Antibody Fv design against a DUF3024 domain-containing protein

Target, a DUF3024 domain-containing protein from a Caldilineaceae bacterium: MQNIDIPLPTTLDNKTIETFIDAAIAQCGLGVTLRDTLKKYPGSIHWHLKLGRKPGILEVTLWPEQHRAWFSVQSGRRAPWIADDISRLDELIRLRLWVD

Starting Fv: VH: QVQLRESGPGLVKPSQTLSLTCTVSGDSITSEDALWNWIRQRPGRGLEWIGYILYDGEAEYNPSLRSRIAISLETAKNQLSLRLSSVSAADTAIYYCARMTIYDGEDDFAQYIAFWGQGTLVTVSS VL: DIQMTQSPSSLSASVGDRVTITCRASHNVFGYLNWYQQKPGKAPKLLIYAASNLYSGVPSRFSGSGSRTDFTLTISSLQPEDFAAYYCQQYEYDHHTFGQGTRLEIK

Backbone model:
């Protein structure tokens, strides 16, 4: 498993960051099959993302307490589409977080 | 119908490498909807996950055993293998290979082991 | 790493009893939890997948419930063939951890 950091600006509040991540996910056409909190990261928002019926799950975590966000993929949940969609989603998130 | 059969030496001396093979029939080990597992059960103990391997050779291992484990595929023979190095009496166990099904639906996800080998006892003794 | 704790470790019950076995995760596993049955000298068998889904061919007296960290396996009317060990397993995290097991004895 590997984590890929999502840089967060200090100029936006946590709810705005959350809303922009949700919007970027919807814009990518990825389905959200889970949206919940991780006990290990109090106050976190954790997404499971799928591309239609294809195998694989892409995870996104936002942890406001530490001003961190990242992509992750469990080894047993890998799929070819994930690398491309990480790149696309990262770009859409950056456009929302850093251009406004 | 999927069947798995473990094979290998039943007795291994301490400090040597335990080597097991699992022969799969009724399915291909290159199936993308499967994780191929090794699981063991020490005497009087519960099930202990050792690791799994995917069709492309990527593997995940139990952290407590990681430095001593190697799982690999032999796709031409439809087999997977387990090597456990530097064994001791604590490695005496029944070893199972198992097929974990990956169910990927549009709105749901499941992983479960429906097919197990019958297990092979490996005793580590001098 | 994630720990899966089953309760009780063992129990005795009579045919016809309702039996409940619990599994608690140290981390949120959402609904990604399976239940297995293992009879003496045999390989395990799948009972329940994804917390509450009965696997094909499993008797309807078995059911699963729970989410996140607390899960329950229930046998509504215990039968003699249900004498076995029962294990939960999580698959939210790559290290597909099993619980330590619950041994069910029939009086």
């Amino acid at each position: 498993m590997q984590n890929i950091d999502i840089p967060l600006p200090t100029t936006l509040d946590n709810k705005t960051i959350e809303t922009f991540i949700d919007a970027a996910i919807a814009q990518c056409g990825l389905g959200v099959t889970l949206r919940d909190t991780l006990k290990k990261y109090p106050g976190s928002i954790h997404w499971h993302l799928k591309l239609g019926r294809k195998p694989g799950i892409l995870e996104v975590t936002l942890w406001p307490e530490q001003h961190r966000a990242w992509f992750s993929v469990q080894s047993g949940r890998r799929a070819p589409w994930i690398a491309d969609d990480i790149s696309r989603l990262d770009e859409l998130i950056r456009l929302r977080l850093w251009v406004d | 119908q999927v069947q798995l059969r473990e094979s290998g030496p039943g007795l291994v001396k301490p400090s040597q490498t335990l080597s097991l093979t699992c022969t799969v029939s009724g399915d291909s080990i290159t199936s993308e909807d499967a994780l191929w597992n090794w699981i063991r059960q020490r005497p009087g103990r519960g099930l202990e996950w050792i690791g799994y391997i995917l069709y492309d050779g990527e593997a995940e291992y139990n952290p407590s055993l990681r430095s001593r484990i190697a799982i690999s595929l032999e796709t031409a023979k439809n087999q997977l293998s387990l090597r456990l190095s530097s064994v001791s009496a604590a490695d005496t166990a029944i070893y199972y290979c198992a097929r974990m099904t990956i169910y990927d639906g549009e709105d749901d996800f499941a992983q479960y082991i429906a097919f197990w080998g019958q297990g092979t006892l490996v005793t580590v003794s001098s | 790493d994630i720990q899966m704790t089953q309760s009780p470790s063992s129990l005795s019950a009579s045919v016809g009893d309702r039996v409940t076995i619990t599994c608690r995760a140290s981390h949120n596993v959402f609904g990604y939890l399976n239940w297995y049955q293992q009879k003496p000298g045999k390989a395990p068998k799948l009972l329940i997948y994804a917390a509450s889904n009965l696997y094909s061919g499993v008797p309807s007296r078995f059911s699963g419930s729970g989410s996140r960290t607390d899960f329950t396996l229930t046998i509504s009317s215990l039968q003699p063939e249900d004498f076995a060990a029962y294990y939960c397993q999580q698959y939210e995290y790559d290290h597909h951890t099993f619980g330590q097991g619950t041994r069910l004895e029939i009086k």

The site combines a strand surface (Leu34, Asp36, His46, His48) with neighbouring loops, notably Gln74 to Arg78. Binder residues carry H: for heavy chain or L: for light, target residues have no prefix, and numbering is sequential along each chain. All structures and binding outcomes here are computed, not measured. Each mutant is compared with the reference, the best design so far, initially the starting Fv.

1. With H:tyrosine 52 to serine, predicted affinity falls. H:Tyr52 rests against Gly76 and hydrogen-bonds to its backbone. Serine is probably too short to do either, though the mutant cannot be placed reliably on the target.

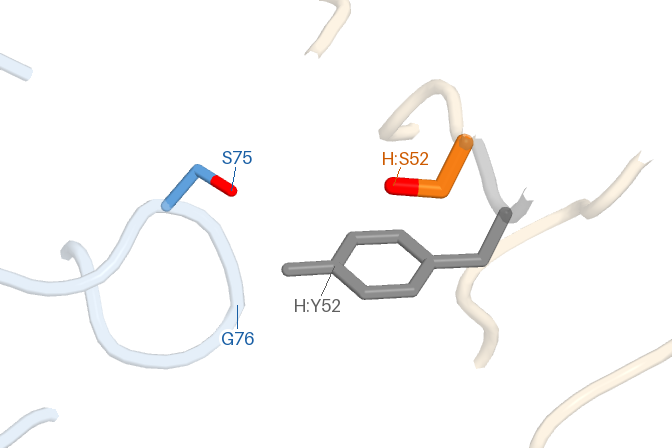
H:tyrosine 52 to serine beside Ser75 and Gly76, with the old side chain gray, the new one orange and target residues blue. Dashes in these pictures mark polar contacts in a single prediction; the text goes by what most predictions agree on, which may be fewer bonds.

2. H:tyrosine 52 to glutamine gives a predicted loss of affinity. The binding geometry is again uncertain. Glutamine can donate a hydrogen bond, so polarity alone seems a poor substitute for the ring against Gly76.

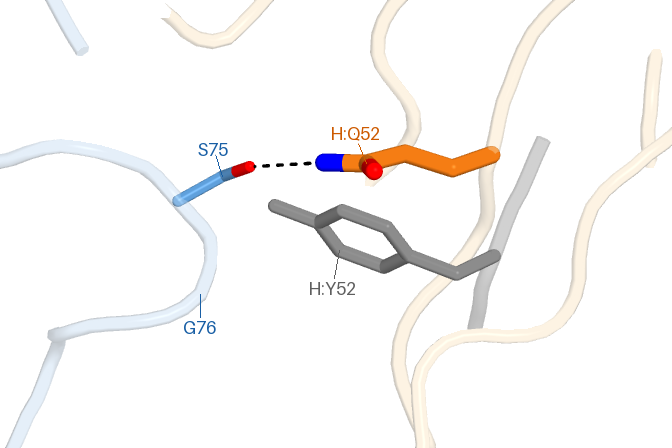
H:tyrosine 52 to glutamine, near Ser75 and Gly76.

3. The L:aspartate 94 to serine mutant is set against the reference, and its modelled binding is inferior. L:Asp94 contacts Gln74 and hydrogen-bonds to the backbone of Ser75 and Gly76. No dependable pose emerges, but serine plausibly holds this loop less well than a carboxylate, a strong acceptor for backbone amides.

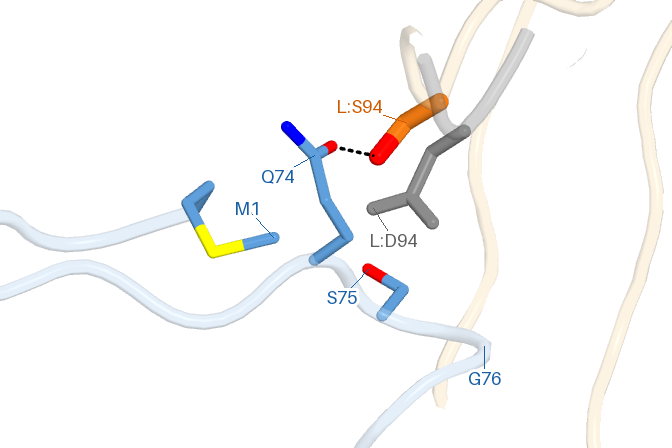
L:aspartate 94 to serine, with Met1, Gln74, Ser75 and Gly76.

4. With H:tyrosine 52 to glycine, L:tyrosine 32 to glutamine and L:tyrosine 91 to glutamine, predicted affinity stays about level. H:Gly52 gives up Gly76, L:Gln32 leaves His48 and only grazes Arg77, and L:Gln91 keeps its backbone bond to Arg77. New contacts, including H:Ile102 on Gly76 and L:Glu92 with His48, may offset the losses. H:Tyr52 thus appears dispensable in this combination, but the reference is unchanged.

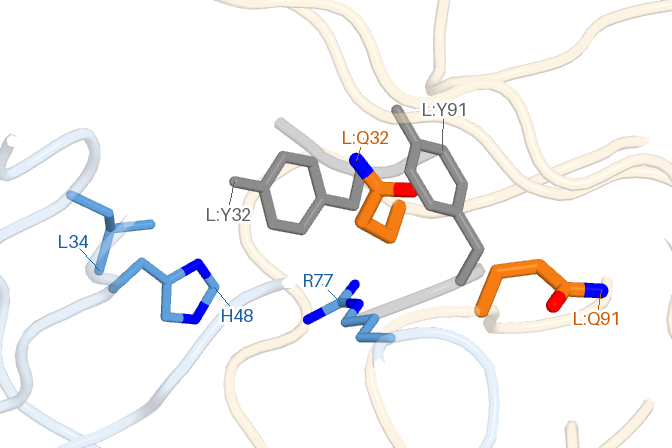
L:tyrosine 32 and L:tyrosine 91, each to glutamine, with Leu34, His48 and Arg77.

5. L:phenylalanine 30 to aspartate brings a predicted affinity loss. The ring lies across Leu34, Asp36, Leu38 and His46. The mutant has no trustworthy placement; it likely suffers from removing nonpolar packing and bringing a negative charge near Asp36.

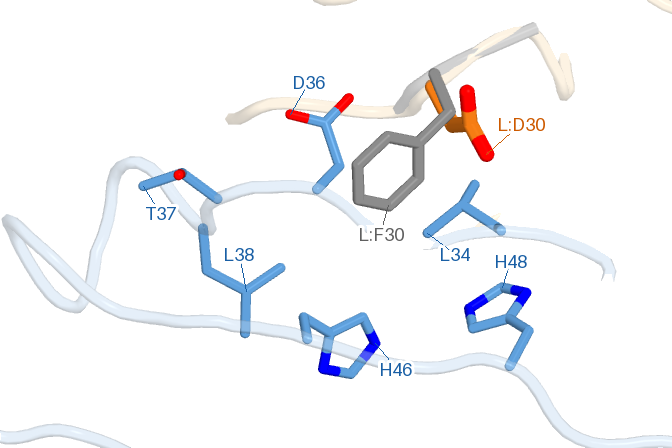
L:phenylalanine 30 to aspartate, overlaid on the reference pose, with Leu34, Asp36, Leu38 and His46.

6. A mutant combining H:phenylalanine 109 to aspartate, L:phenylalanine 30 to asparagine and L:aspartate 94 to glycine is inferior to the reference in computed binding. It removes the ring against Ile57 and Arg77, the ring on the Leu34 patch and the carboxylate at Ser75. Its pose is unresolved, and no single replacement can be blamed.

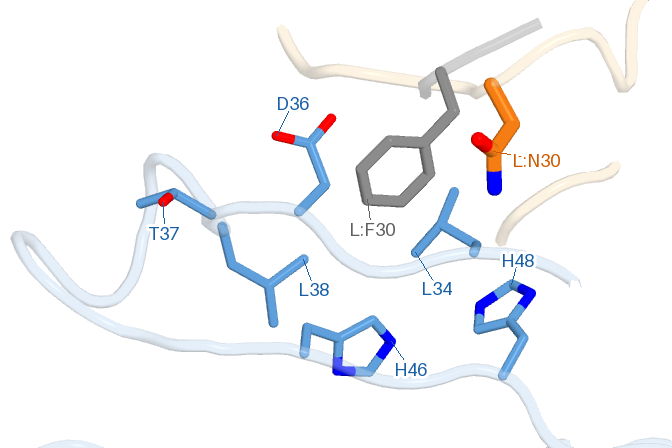
L:phenylalanine 30 to asparagine, with Leu34, Asp36, Leu38 and His46.

7. With L:aspartate 94 to proline, expected affinity drops. Proline lacks both the carboxylate and a backbone NH, so it could disrupt the bonds to Gln74, Ser75 and Gly76. The modelled complex is too uncertain to confirm this.

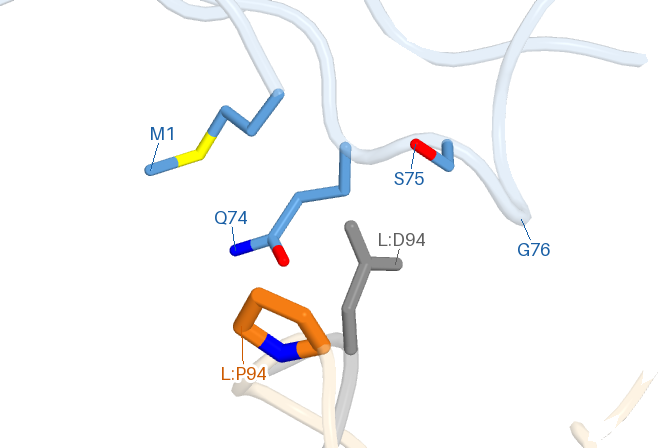
L:aspartate 94 to proline, overlaid on the reference pose, with Met1 and Gln74 to Gly76.

8. L:tyrosine 91 to serine yields a large predicted affinity gain. Its backbone bond to Arg77 persists, and the changes lie elsewhere. H:Gln111 switches its hydrogen bond from Gly76 to Arg77, H:Phe109 moves from Ile57 to Leu34, and H:Asp108 meets Thr33, while L:Tyr32 loses its bond to His48. Removing the bulky ring may let CDR-H3 settle more favorably. This mutant becomes the reference.

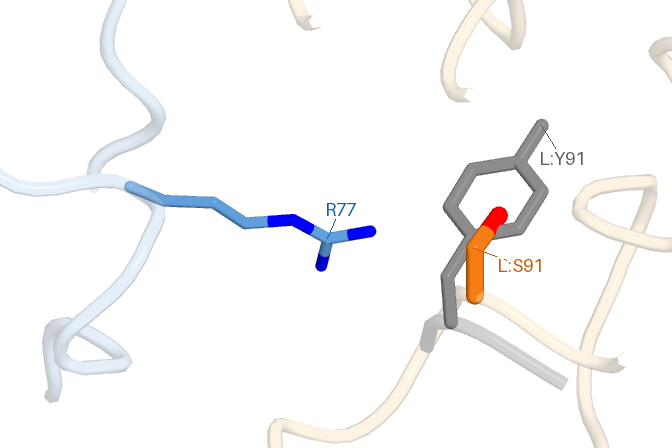
L:tyrosine 91 to serine, beside Arg77.

9. Set against the new reference, L:tyrosine 32 to glutamate is far inferior in predicted binding. Packing against Arg77 dwindles to a slight touch, and heavy-chain contacts with Gly76, Arg78 and Thr33 disappear, although H:Asp107 gains a salt bridge to Arg53. Since glutamine here was tolerated in mutant 4, the added charge near L:Glu92 and the target's Glu59 may be the problem.

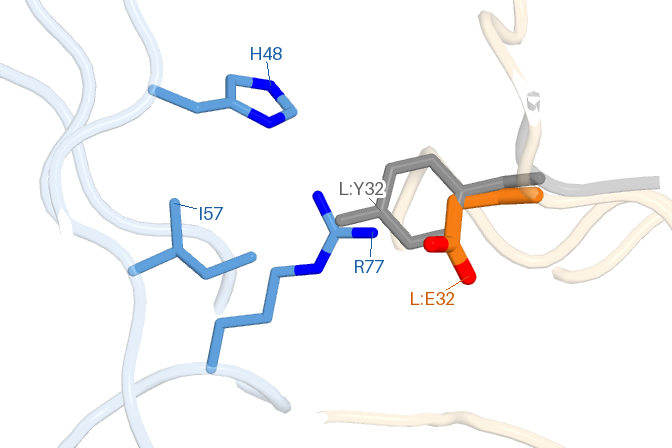
L:tyrosine 32 to glutamate, with His48, Ile57 and Arg77.

10. With H:leucine 35 to phenylalanine, computed affinity falls sharply. Either side chain touches Gly76, but H:Tyr103 now loses Arg53 and H:Asp108 loses Thr33. The larger ring may displace CDR-H3.

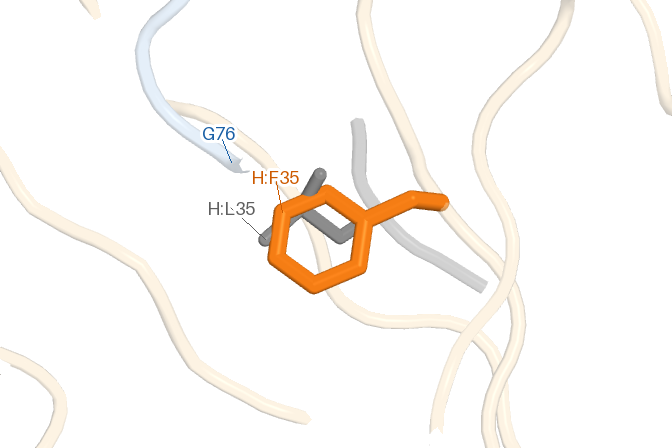
H:leucine 35 to phenylalanine, beside Gly76.

11. H:tyrosine 103 to arginine, L:serine 91 to glycine and L:aspartate 94 to glutamine together give a large predicted loss. H:Tyr103 lies along Arg53, Lys54 and Pro55, where arginine could be repelled. The light-chain replacements may also loosen the hold on Gln74 to Arg77. No reliable pose results, and the effects cannot be separated.

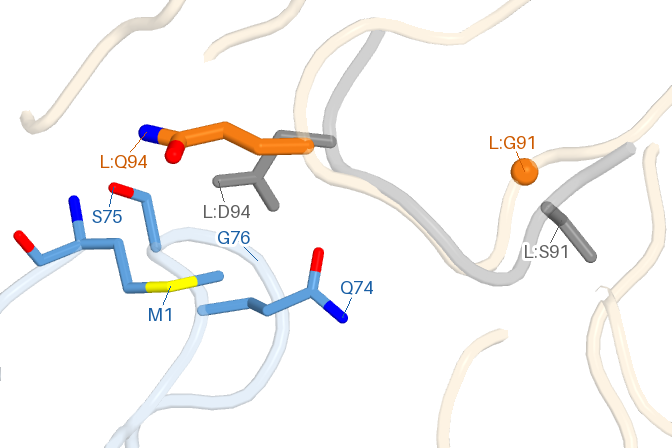
L:aspartate 94 to glutamine and L:serine 91 to glycine, overlaid on the reference pose, with Met1 and Gln74 to Gly76.

12. The mutant with H:aspartate 56 to asparagine, L:serine 91 to asparagine and L:aspartate 94 to glutamate is far inferior to the reference in modelled binding. It neutralizes the salt-bridge partner of Arg78 and enlarges side chains beside Arg77 and Ser75. Any of these could matter, and its placement is too doubtful to say which.

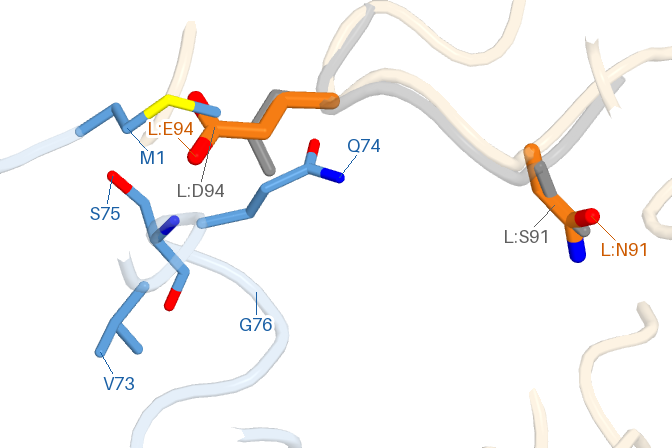
L:aspartate 94 to glutamate and L:serine 91 to asparagine, overlaid on the reference pose, with Met1 and Val73 to Gly76.

13. With L:aspartate 94 to threonine, predicted affinity declines. Threonine hydrogen-bonds to Gln74 but loses the backbone of Ser75 and Gly76. As with serine, a short hydroxyl side chain seems unable to stand in for the carboxylate.

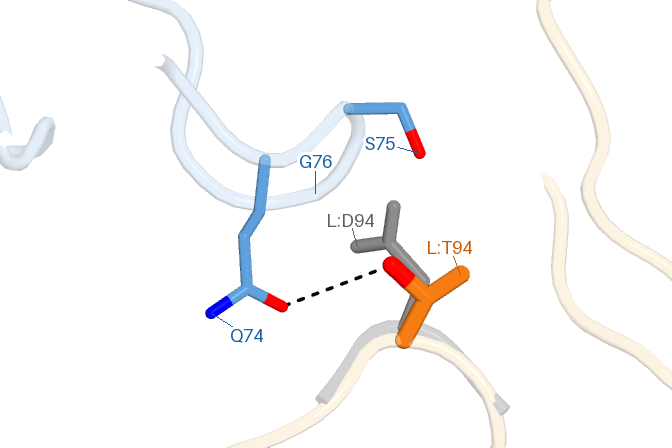
L:aspartate 94 to threonine, with Gln74, Ser75 and Gly76.

14. H:glutamate 58 to aspartate, L:tyrosine 32 to phenylalanine and L:aspartate 94 to glutamate give approximate parity in predicted affinity. H:Asp58 turns packing against Arg78 into a salt bridge, and L:Phe32 contacts His48 as well as Arg77. L:Glu94 trades the Gly76 bond for one to the Ser75 side chain. Losses elsewhere, including the L:Glu92 bond to Gln74, may cancel any benefit. The reference stays.

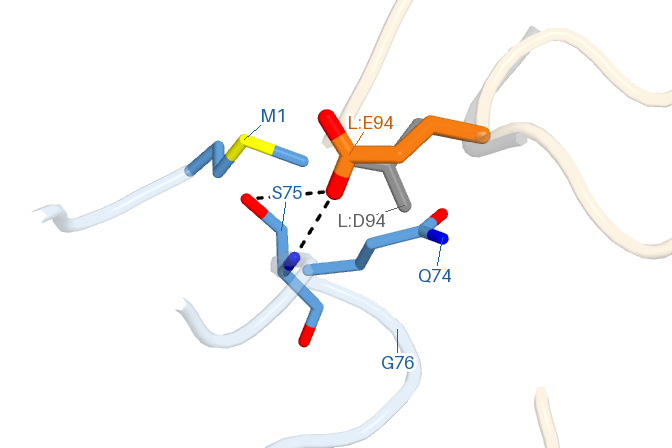
L:aspartate 94 to glutamate, with Met1, Gln74, Ser75 and Gly76.

15. Compared with the reference, L:histidine 27 to aspartate is far superior in predicted binding. Histidine only brushes Lys39, whereas aspartate sits against it and hydrogen-bonds to the backbone of Lys39 and Lys40. L:Ser26 releases Lys39, but L:Asn28 gains a bond to Asp36 and L:Glu92 to His48. The carboxylate probably anchors CDR-L1 on this positively charged loop, although no salt bridge appears. This mutant, still carrying L:Ser91, becomes the reference.

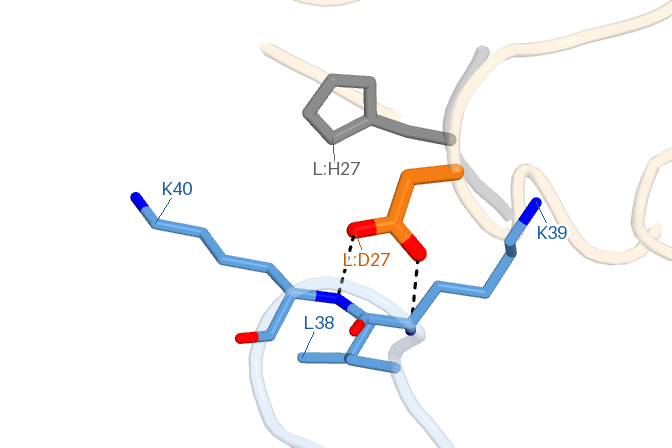
L:histidine 27 to aspartate, with Leu38, Lys39 and Lys40.

16. With H:glutamate 60 to threonine, L:tyrosine 32 to phenylalanine and L:aspartate 94 to glutamate, predicted affinity rises. H:Thr60 gives up the hydrogen bond to Ser75, while L:Glu94 leaves Gly76, bonds to the Ser75 side chain and reaches Met1. L:Phe32 keeps the packing on His48 and Arg77, and H:Glu58 gains a salt bridge to Arg78. Removing H:Glu60 may avoid crowding acids around Ser75, but no replacement is tested alone. All three are carried forward.

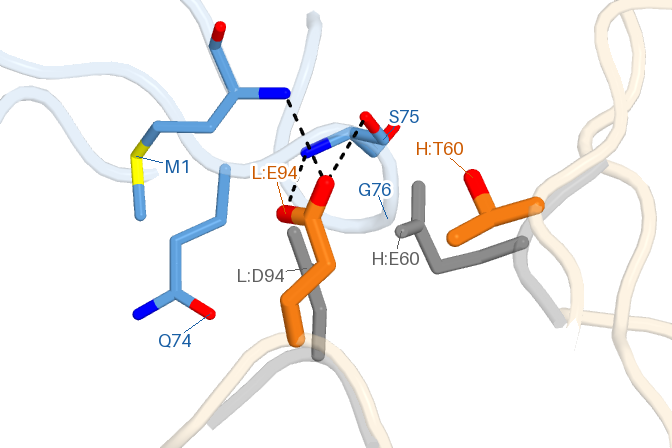
L:aspartate 94 to glutamate and H:glutamate 60 to threonine, with Met1 and Gln74 to Gly76.

Mutant 16 is the best design overall, with a confidently modelled interface and far better predicted binding than the start. Its new residues are H:Thr60, L:Asp27, L:Phe32, L:Ser91 and L:Glu94.

Final Fv: VH: QVQLRESGPGLVKPSQTLSLTCTVSGDSITSEDALWNWIRQRPGRGLEWIGYILYDGEATYNPSLRSRIAISLETAKNQLSLRLSSVSAADTAIYYCARMTIYDGEDDFAQYIAFWGQGTLVTVSS VL: DIQMTQSPSSLSASVGDRVTITCRASDNVFGFLNWYQQKPGKAPKLLIYAASNLYSGVPSRFSGSGSRTDFTLTISSLQPEDFAAYYCQQSEYEHHTFGQGTRLEIK

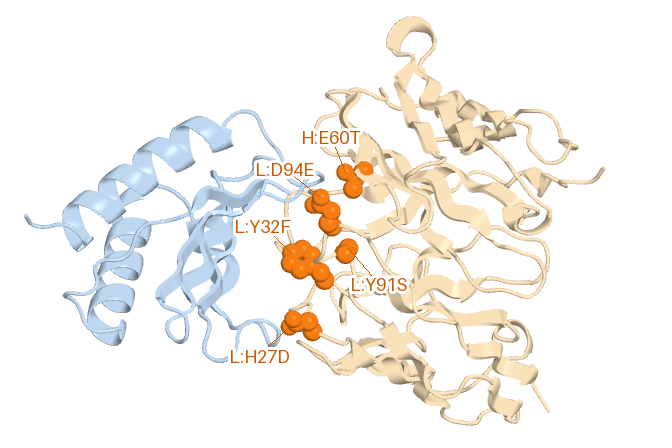
The final complex, with the target pale blue, the binder pale orange and side chains that differ from the start as orange spheres.

The predictions favor carboxylates that meet the backbone of the target's loops: aspartate at L:27 for Lys39 and Lys40, and aspartate or, in the final combination, glutamate at L:94 for Ser75. They also favor serine over tyrosine at L:91, which binds through its backbone. Aromatic rings suit L:30 on the Leu34 and Leu38 patch, L:32 against His48 and Arg77, and H:52 on Gly76, although the last two can be lost together in one combination. The best design also keeps H:Tyr103 against Arg53 and salt bridges from H:Asp56 to Arg78, L:Glu92 to Arg77 and L:Arg68 to Asp36, none of them tested in isolation.

Acids do not suit every part of this basic site, and predicted binding weakens when they replace the rings at L:30 or L:32. The predictions also argue against phenylalanine at H:35, a lone serine or glutamine replacement at H:52, and serine, threonine or proline at L:94.